# Substitutions in a minibinder against tRNA (guanine(37)-N(1))-methyltransferase

The target was tRNA (guanine(37)-N(1))-methyltransferase.

Target sequence: MSETQIRIDLVDDANAGELLTLRRAAFVTEAQQYGDPNIPPLTQTLHELREDLARDDVTTIGAWEGHRLVGSVRVEIEGQKATLGRLAVAPDQQGHGIGTQLMWAVLPYLPDETKEIWVFTGKDSLQNLALYQRQGYEEQYDKSAGDLTFTYLRRILGEAQARSAH

Starting minibinder: QNLDGELLNVVAPINLTTGRVRYATMPADPDEPGAPPTLLVLELSPDELRELRALRSDDAIEAFMRRVLAENGLRNIRINFTLREAQ

All structures and effects on binding described here were computed with a model, and none was measured.

## The binder's sheet and its surroundings

The first variant carried V68A in the binder's second helix, where Val68 had no consistent contact with the target. Computed binding was about the same, so the starting design remained the current lead. Ala68 also stayed clear of the target, and the extra bulk of valine seemed to matter little to the interface.

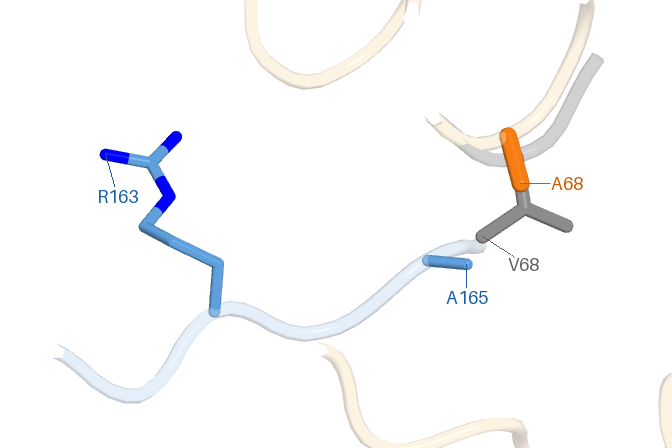
V68A is shown with target Arg163 and Ala165, with the old side chain in gray, the new one in orange and target residues in blue. Only one of the repeated predictions is pictured each time, with dashes for its possible hydrogen bonds; the description keeps to bonds found in a majority of the models.

R22K+E48W changed the binder's second strand and first helix. Binder Arg22 had lain against target Pro108 and Asp112, hydrogen-bonded to the Leu110 backbone and formed salt bridges with Asp112 and Glu159, while binder Glu48 had no regular target partner. Predicted affinity was lower, and the pair was dropped. The model could no longer place the binder reliably. Lysine keeps arginine's charge but lacks its broad hydrogen-bonding group, which may have mattered, although either substitution could have been responsible.

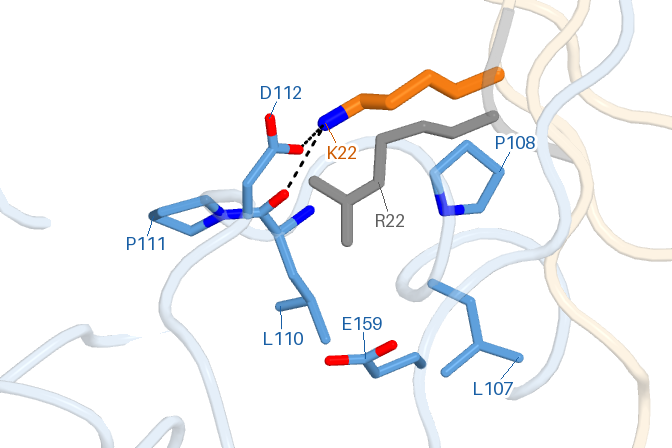
R22K is shown with target Leu107, Pro108, Leu110, Pro111, Asp112 and Glu159.

In the binder's first strand, P13I replaced a proline that rested on Pro108 and Tyr109 of a target helix. Predicted affinity hardly moved, and proline stayed. Ile13 met the same residues, while nearby binder Val11 lost contact with target Ile8. Isoleucine generally suits a strand better than proline does, but that brought no net benefit here.

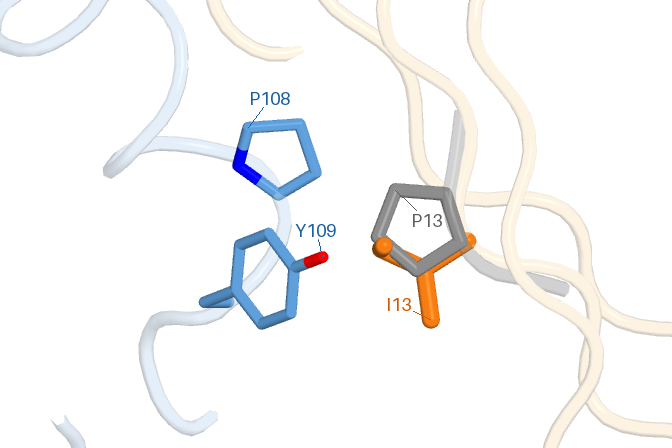
P13I is shown with target Pro108 and Tyr109.

N80W put a tryptophan in the binder's fourth strand, where Asn80 had leaned against target Arg7. This variant was a poorer predicted binder and was set aside. Its placement was too uncertain to read contacts from, but a large indole ring may have been hard to accommodate so close to the target's strand.

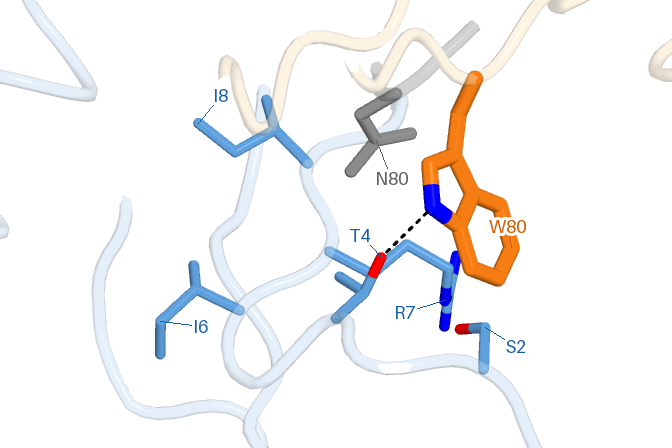
N80W is shown with target Ser2, Thr4, Ile6, Arg7 and Ile8.

Next came Y23I+D31M. Binder Tyr23, in the second strand, had only grazed target Pro108 and Ala162, and binder Asp31, in the following loop, had brushed target Gly95 and His96. Computed binding stayed level, and neither substitution was kept. Ile23 had no lasting target contact, while Met31 skimmed target Gly95, His96 and Gly97. Both positions were probably too peripheral for these hydrophobic side chains to bury much surface.

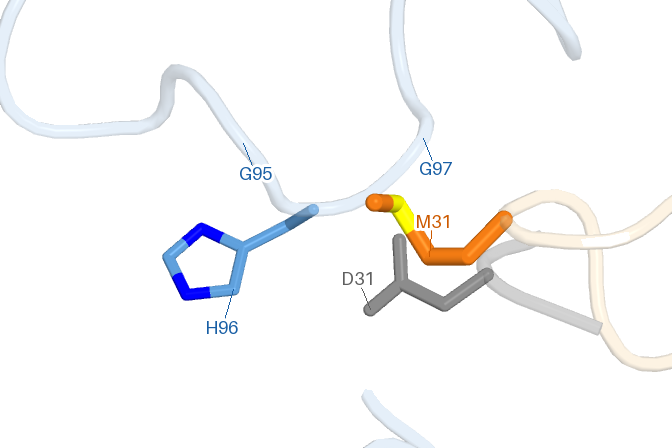
D31M is shown with target Gly95, His96 and Gly97.

R22Y exchanged the binder arginine that bonded to target Asp112, Glu159 and the Leu110 backbone for an uncharged aromatic residue. Predicted affinity was essentially unchanged, and the current lead kept its arginine. Tyr22 gave up those polar bonds and lay against target Pro108, Asp112 and Ala160, while binder Leu39 gained a backbone hydrogen bond with target Gln161. The new contacts may have offset the losses, so a positive charge here appeared dispensable.

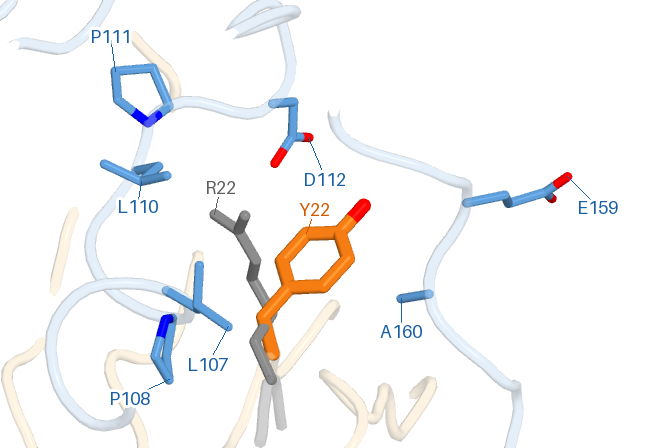
R22Y is shown with target Leu107, Pro108, Leu110, Pro111, Asp112, Glu159 and Ala160.

E48I altered the glutamate in the binder's first helix, which had no persistent contact with the target. Computed binding went down, and the substitution was discarded. No dependable bound arrangement emerged, so contacts could not explain the result. A β-branched hydrophobic residue may have suited this helix poorly. Both variants that replaced Glu48 had fared worse, which suggested, without proving it, that E48W contributed to the earlier decline.

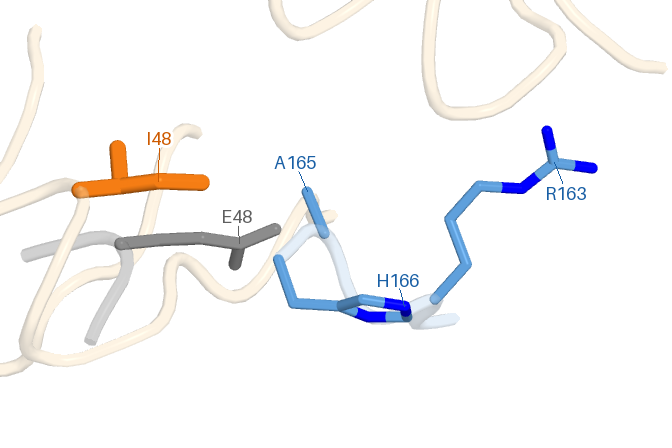
E48I is shown with target Arg163, Ala165 and His166.

P13V placed valine where binder Pro13 met target Pro108 and Tyr109. Predicted affinity was much higher, and this variant became the current lead. Val13 kept the same partners, while binder Arg22 gained a hydrogen bond to the target Pro108 backbone and binder Arg20 settled against target Asp112. Removing proline from a strand could not be the whole explanation, because isoleucine had done that too. More likely, valine combined a preference for strands with a size that let the sheet sit well against the target helix.

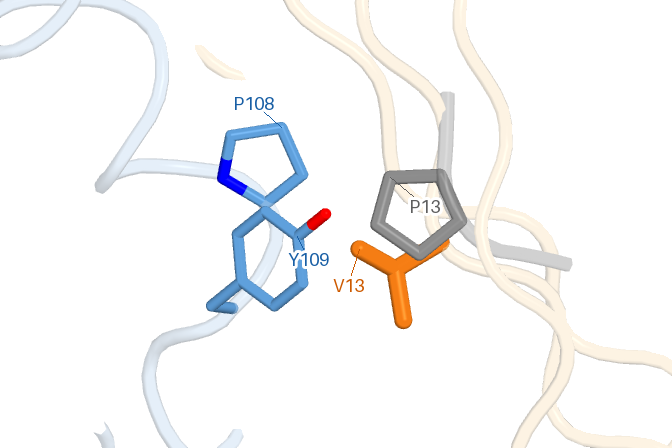
P13V is shown with target Pro108 and Tyr109.

On that background, I79V shortened a residue in the binder's fourth strand that did not regularly touch the target. The result was an equivalent predicted binder, and it was not taken forward. Val79 also stayed out of the interface, which probably explained why the missing carbon mattered so little.

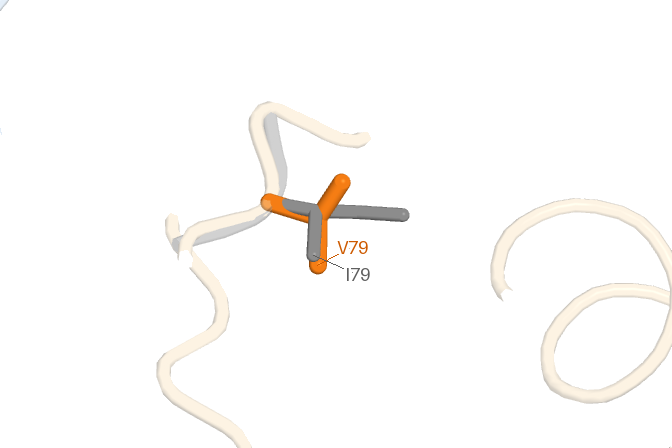
I79V is shown with no target residue near enough to be drawn.

## The target's C-terminal tail and N-terminal strand

E71L replaced a glutamate in the binder's second helix that touched His166, at the tip of the target's tail. Computed binding held steady, and Glu71 was retained. Leu71 did not maintain the contact, suggesting that this encounter with the end of the chain had been worth little.

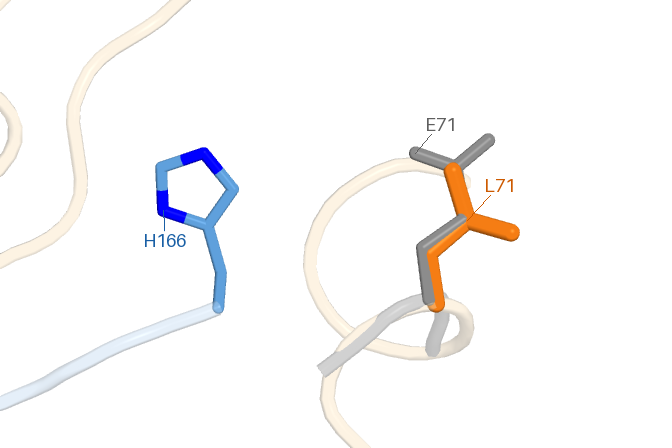
E71L is shown with target His166.

P36R+L39S changed the binder's loop and the third strand that follows it. Pro36 had rested on target Gln135 and Gly136, while Leu39 had contacted target Leu107, Pro108 and Glu159 and shared a backbone hydrogen bond with Ala160. Predicted affinity was similar, and the pair was not adopted. Arg36 only brushed target Arg134, and Ser39 kept just target Leu107. Backbone pairing shifted along the tail, with binder Val41 bonding to target Gln161 and Arg163, and binder Glu43 also to Arg163. That rearrangement may have compensated for the lost hydrophobic contact.

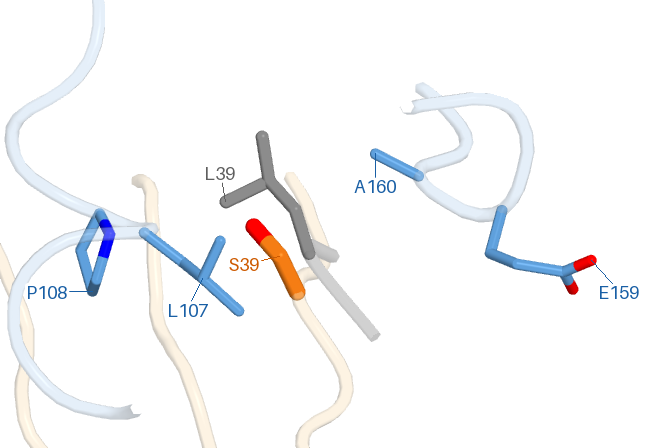
L39S is shown with target Leu107, Pro108, Glu159 and Ala160.

In the binder's fourth strand, T82H replaced a threonine that hydrogen-bonded to target Asp9 and Tyr109 and lay against Leu10 and Tyr109. The substitution was predicted to leave binding about where it was, so threonine stayed. His82 preserved the contacts with target Leu10 and Tyr109 without the hydrogen bonds. Either those bonds contributed little or the larger ring made up for them.

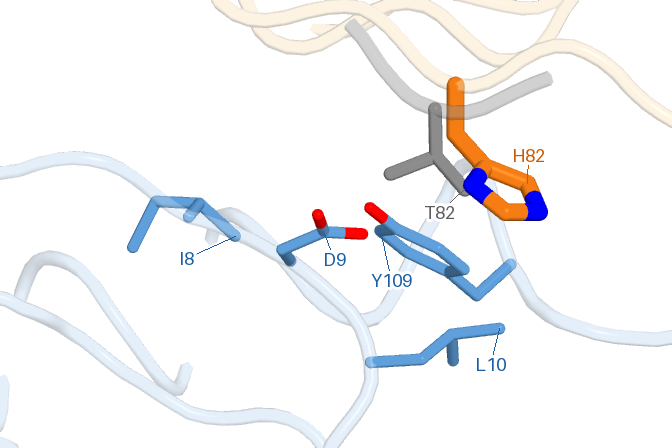
T82H is shown with target Ile8, Asp9, Leu10 and Tyr109.

## The binder's long loop and the flanks of the interface

P37A trimmed a binder loop proline that touched target Trp104, Leu107 and Gln135 and whose backbone hydrogen-bonded to target Arg155. There was no appreciable change in computed binding, and the current lead stood. Ala37 still reached Trp104 and kept the bond to Arg155, so a small residue seemed adequate.

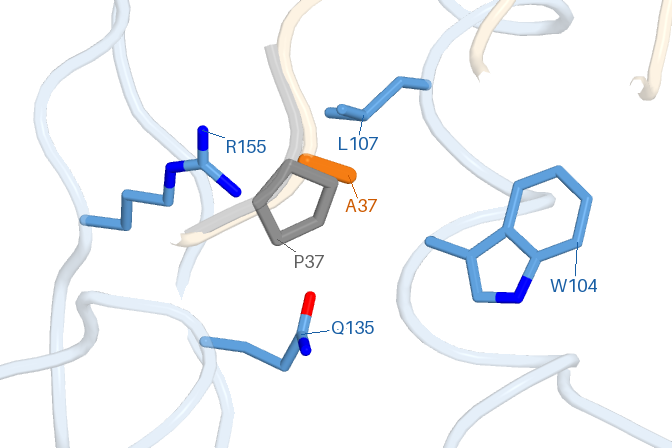
P37A is shown with target Trp104, Leu107, Gln135 and Arg155.

P37N put a polar side chain in place of the same proline, beside target Trp104, Leu107, Gln135 and Arg155. Predicted affinity again stayed about the same, and proline was retained. Asn37 made only a glancing contact with Arg155. Since even this retreat was tolerated, the proline's contacts were probably not a major support of the interface.

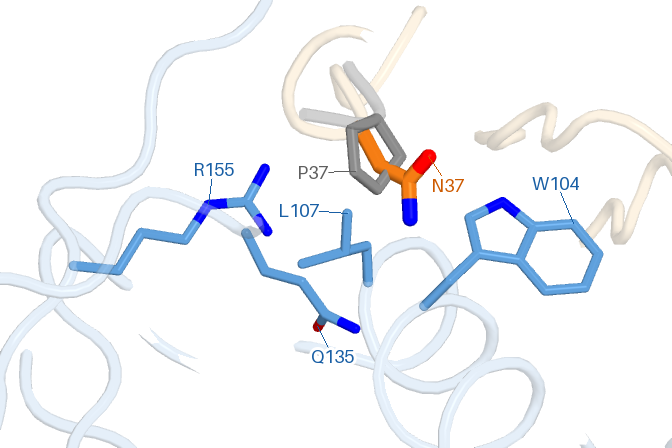
P37N is shown with target Trp104, Leu107, Gln135 and Arg155.

P36R+N72Q combined a loop substitution with one in the binder's second helix. Pro36 had sat against target Gln135 and Gly136, and Asn72 had only just reached target Arg163 and Ser164. Computed binding went up, and both substitutions joined P13V in the current lead. Gln72 lay along target Arg163 and hydrogen-bonded to the Ser164 backbone, whereas Arg36 merely grazed target Arg134 and Gly136. Glutamine's longer reach toward the tail offered a plausible explanation, but neither substitution was tested alone, so the gain belonged to the pair.

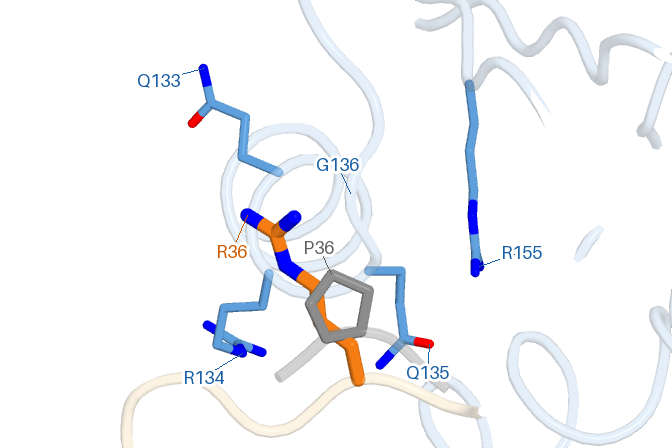
P36R is shown with target Gln133, Arg134, Gln135, Gly136 and Arg155.

N80S shortened binder Asn80, which in the current lead touched target Arg7 and Ile8 and hydrogen-bonded to the backbones of Ile6 and Ile8. This was predicted to strengthen binding greatly, and the variant became the current lead. Ser80 kept only the contact and hydrogen bond with target Ile8. Elsewhere, binder Ala35 met target Trp104 and binder Leu39 regained target Pro108. Taken with the result for tryptophan, this suggested a tight site, where a small polar residue could satisfy the target backbone and let the rest of the binder settle.

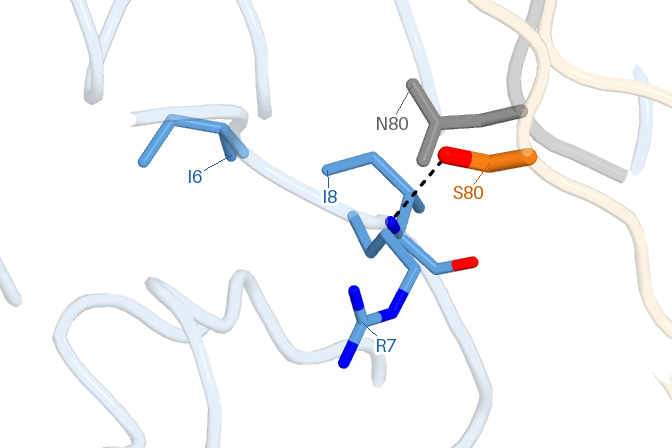
N80S is shown with target Ile6, Arg7 and Ile8.

P30H replaced a binder loop proline that lay against target Gly97, Thr100 and Trp104. The variant was a poorer predicted binder, and Pro30 was kept. His30 found no stable partner, and binder Pro27 and Ala35 also lost target Trp104, although binder Asn9 and Val11 gained contact with it. Proline probably supplied both a compact nonpolar surface and the rigidity that held the loop around the indole ring.

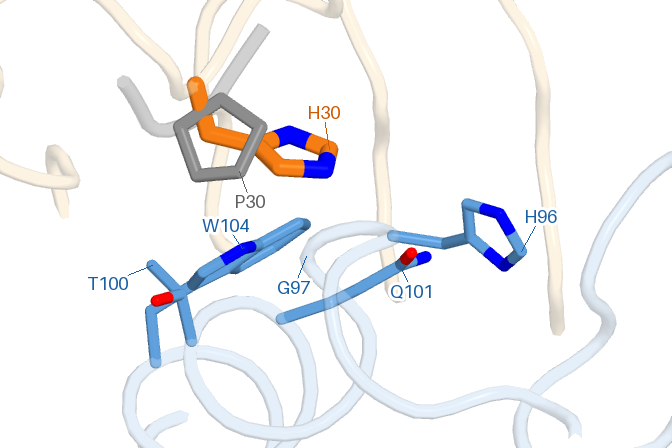
P30H is shown with target His96, Gly97, Thr100, Gln101 and Trp104.

Q72H exchanged the binder glutamine that hydrogen-bonded to the backbone of target Ser164. Predicted affinity was comparable, and glutamine stayed. His72 lay against target Arg163, Ser164 and Ala165 and hydrogen-bonded to Arg163 through its own backbone, apparently an equally serviceable way to hold the tail.

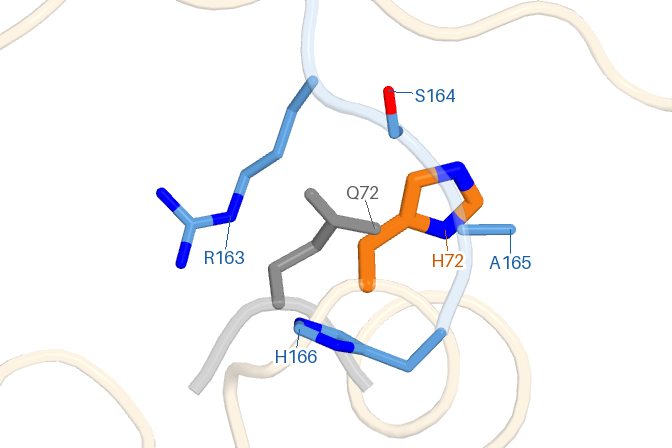
Q72H is shown with target Arg163, Ser164, Ala165 and His166.

## The interface as a whole

The best design of the series carried P13V+P36R+N72Q+N80S. Its predicted affinity was far higher than that of the starting design, and its interface was modelled with confidence.

Final sequence: QNLDGELLNVVAVINLTTGRVRYATMPADPDEPGARPTLLVLELSPDELRELRALRSDDAIEAFMRRVLAEQGLRNIRISFTLREAQ

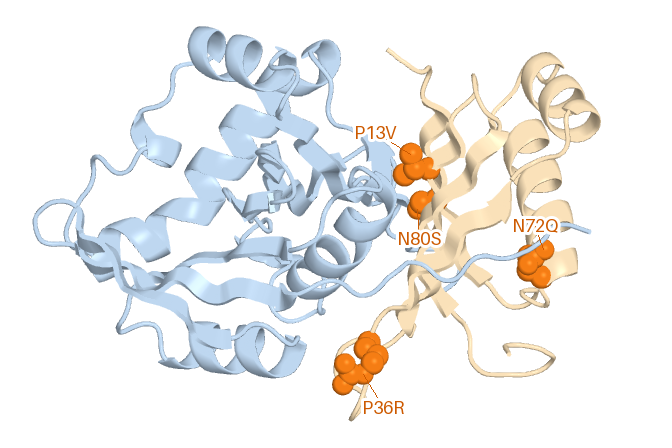
The final complex is shown with the target in pale blue, the binder in pale orange and the side chains that differ from the start as orange spheres.

The predictions favored a binder that covered the target helix from Trp104 to Tyr109 with mostly compact nonpolar residues. Binder Val11, Val13, Ala24 and Leu39 surrounded target Pro108, and at position 13 valine gave a gain that isoleucine did not. Binder Met26, Pro27, Pro30, Ala35 and Pro37 gathered around target Trp104, where Pro30 was worth preserving and Pro37 was replaceable. Just beyond the helix, binder Arg20 and Arg22 paired with target Asp112, although tyrosine served about as well at position 22.

On the flanks, the predictions favored hydrogen bonds to the target's backbone. A small serine at binder position 80 suited target Ile8, while binder Leu39 and Val41 paired their backbones with Gln161 and Arg163 in the target's tail. Glutamine or histidine at binder position 72, both tested only alongside Arg36, also reached that tail. The binder changes to avoid, on these predictions, were a bulky aromatic at position 80, histidine in place of Pro30, and a hydrophobic replacement for Glu48, even though that glutamate had no regular contact with the target.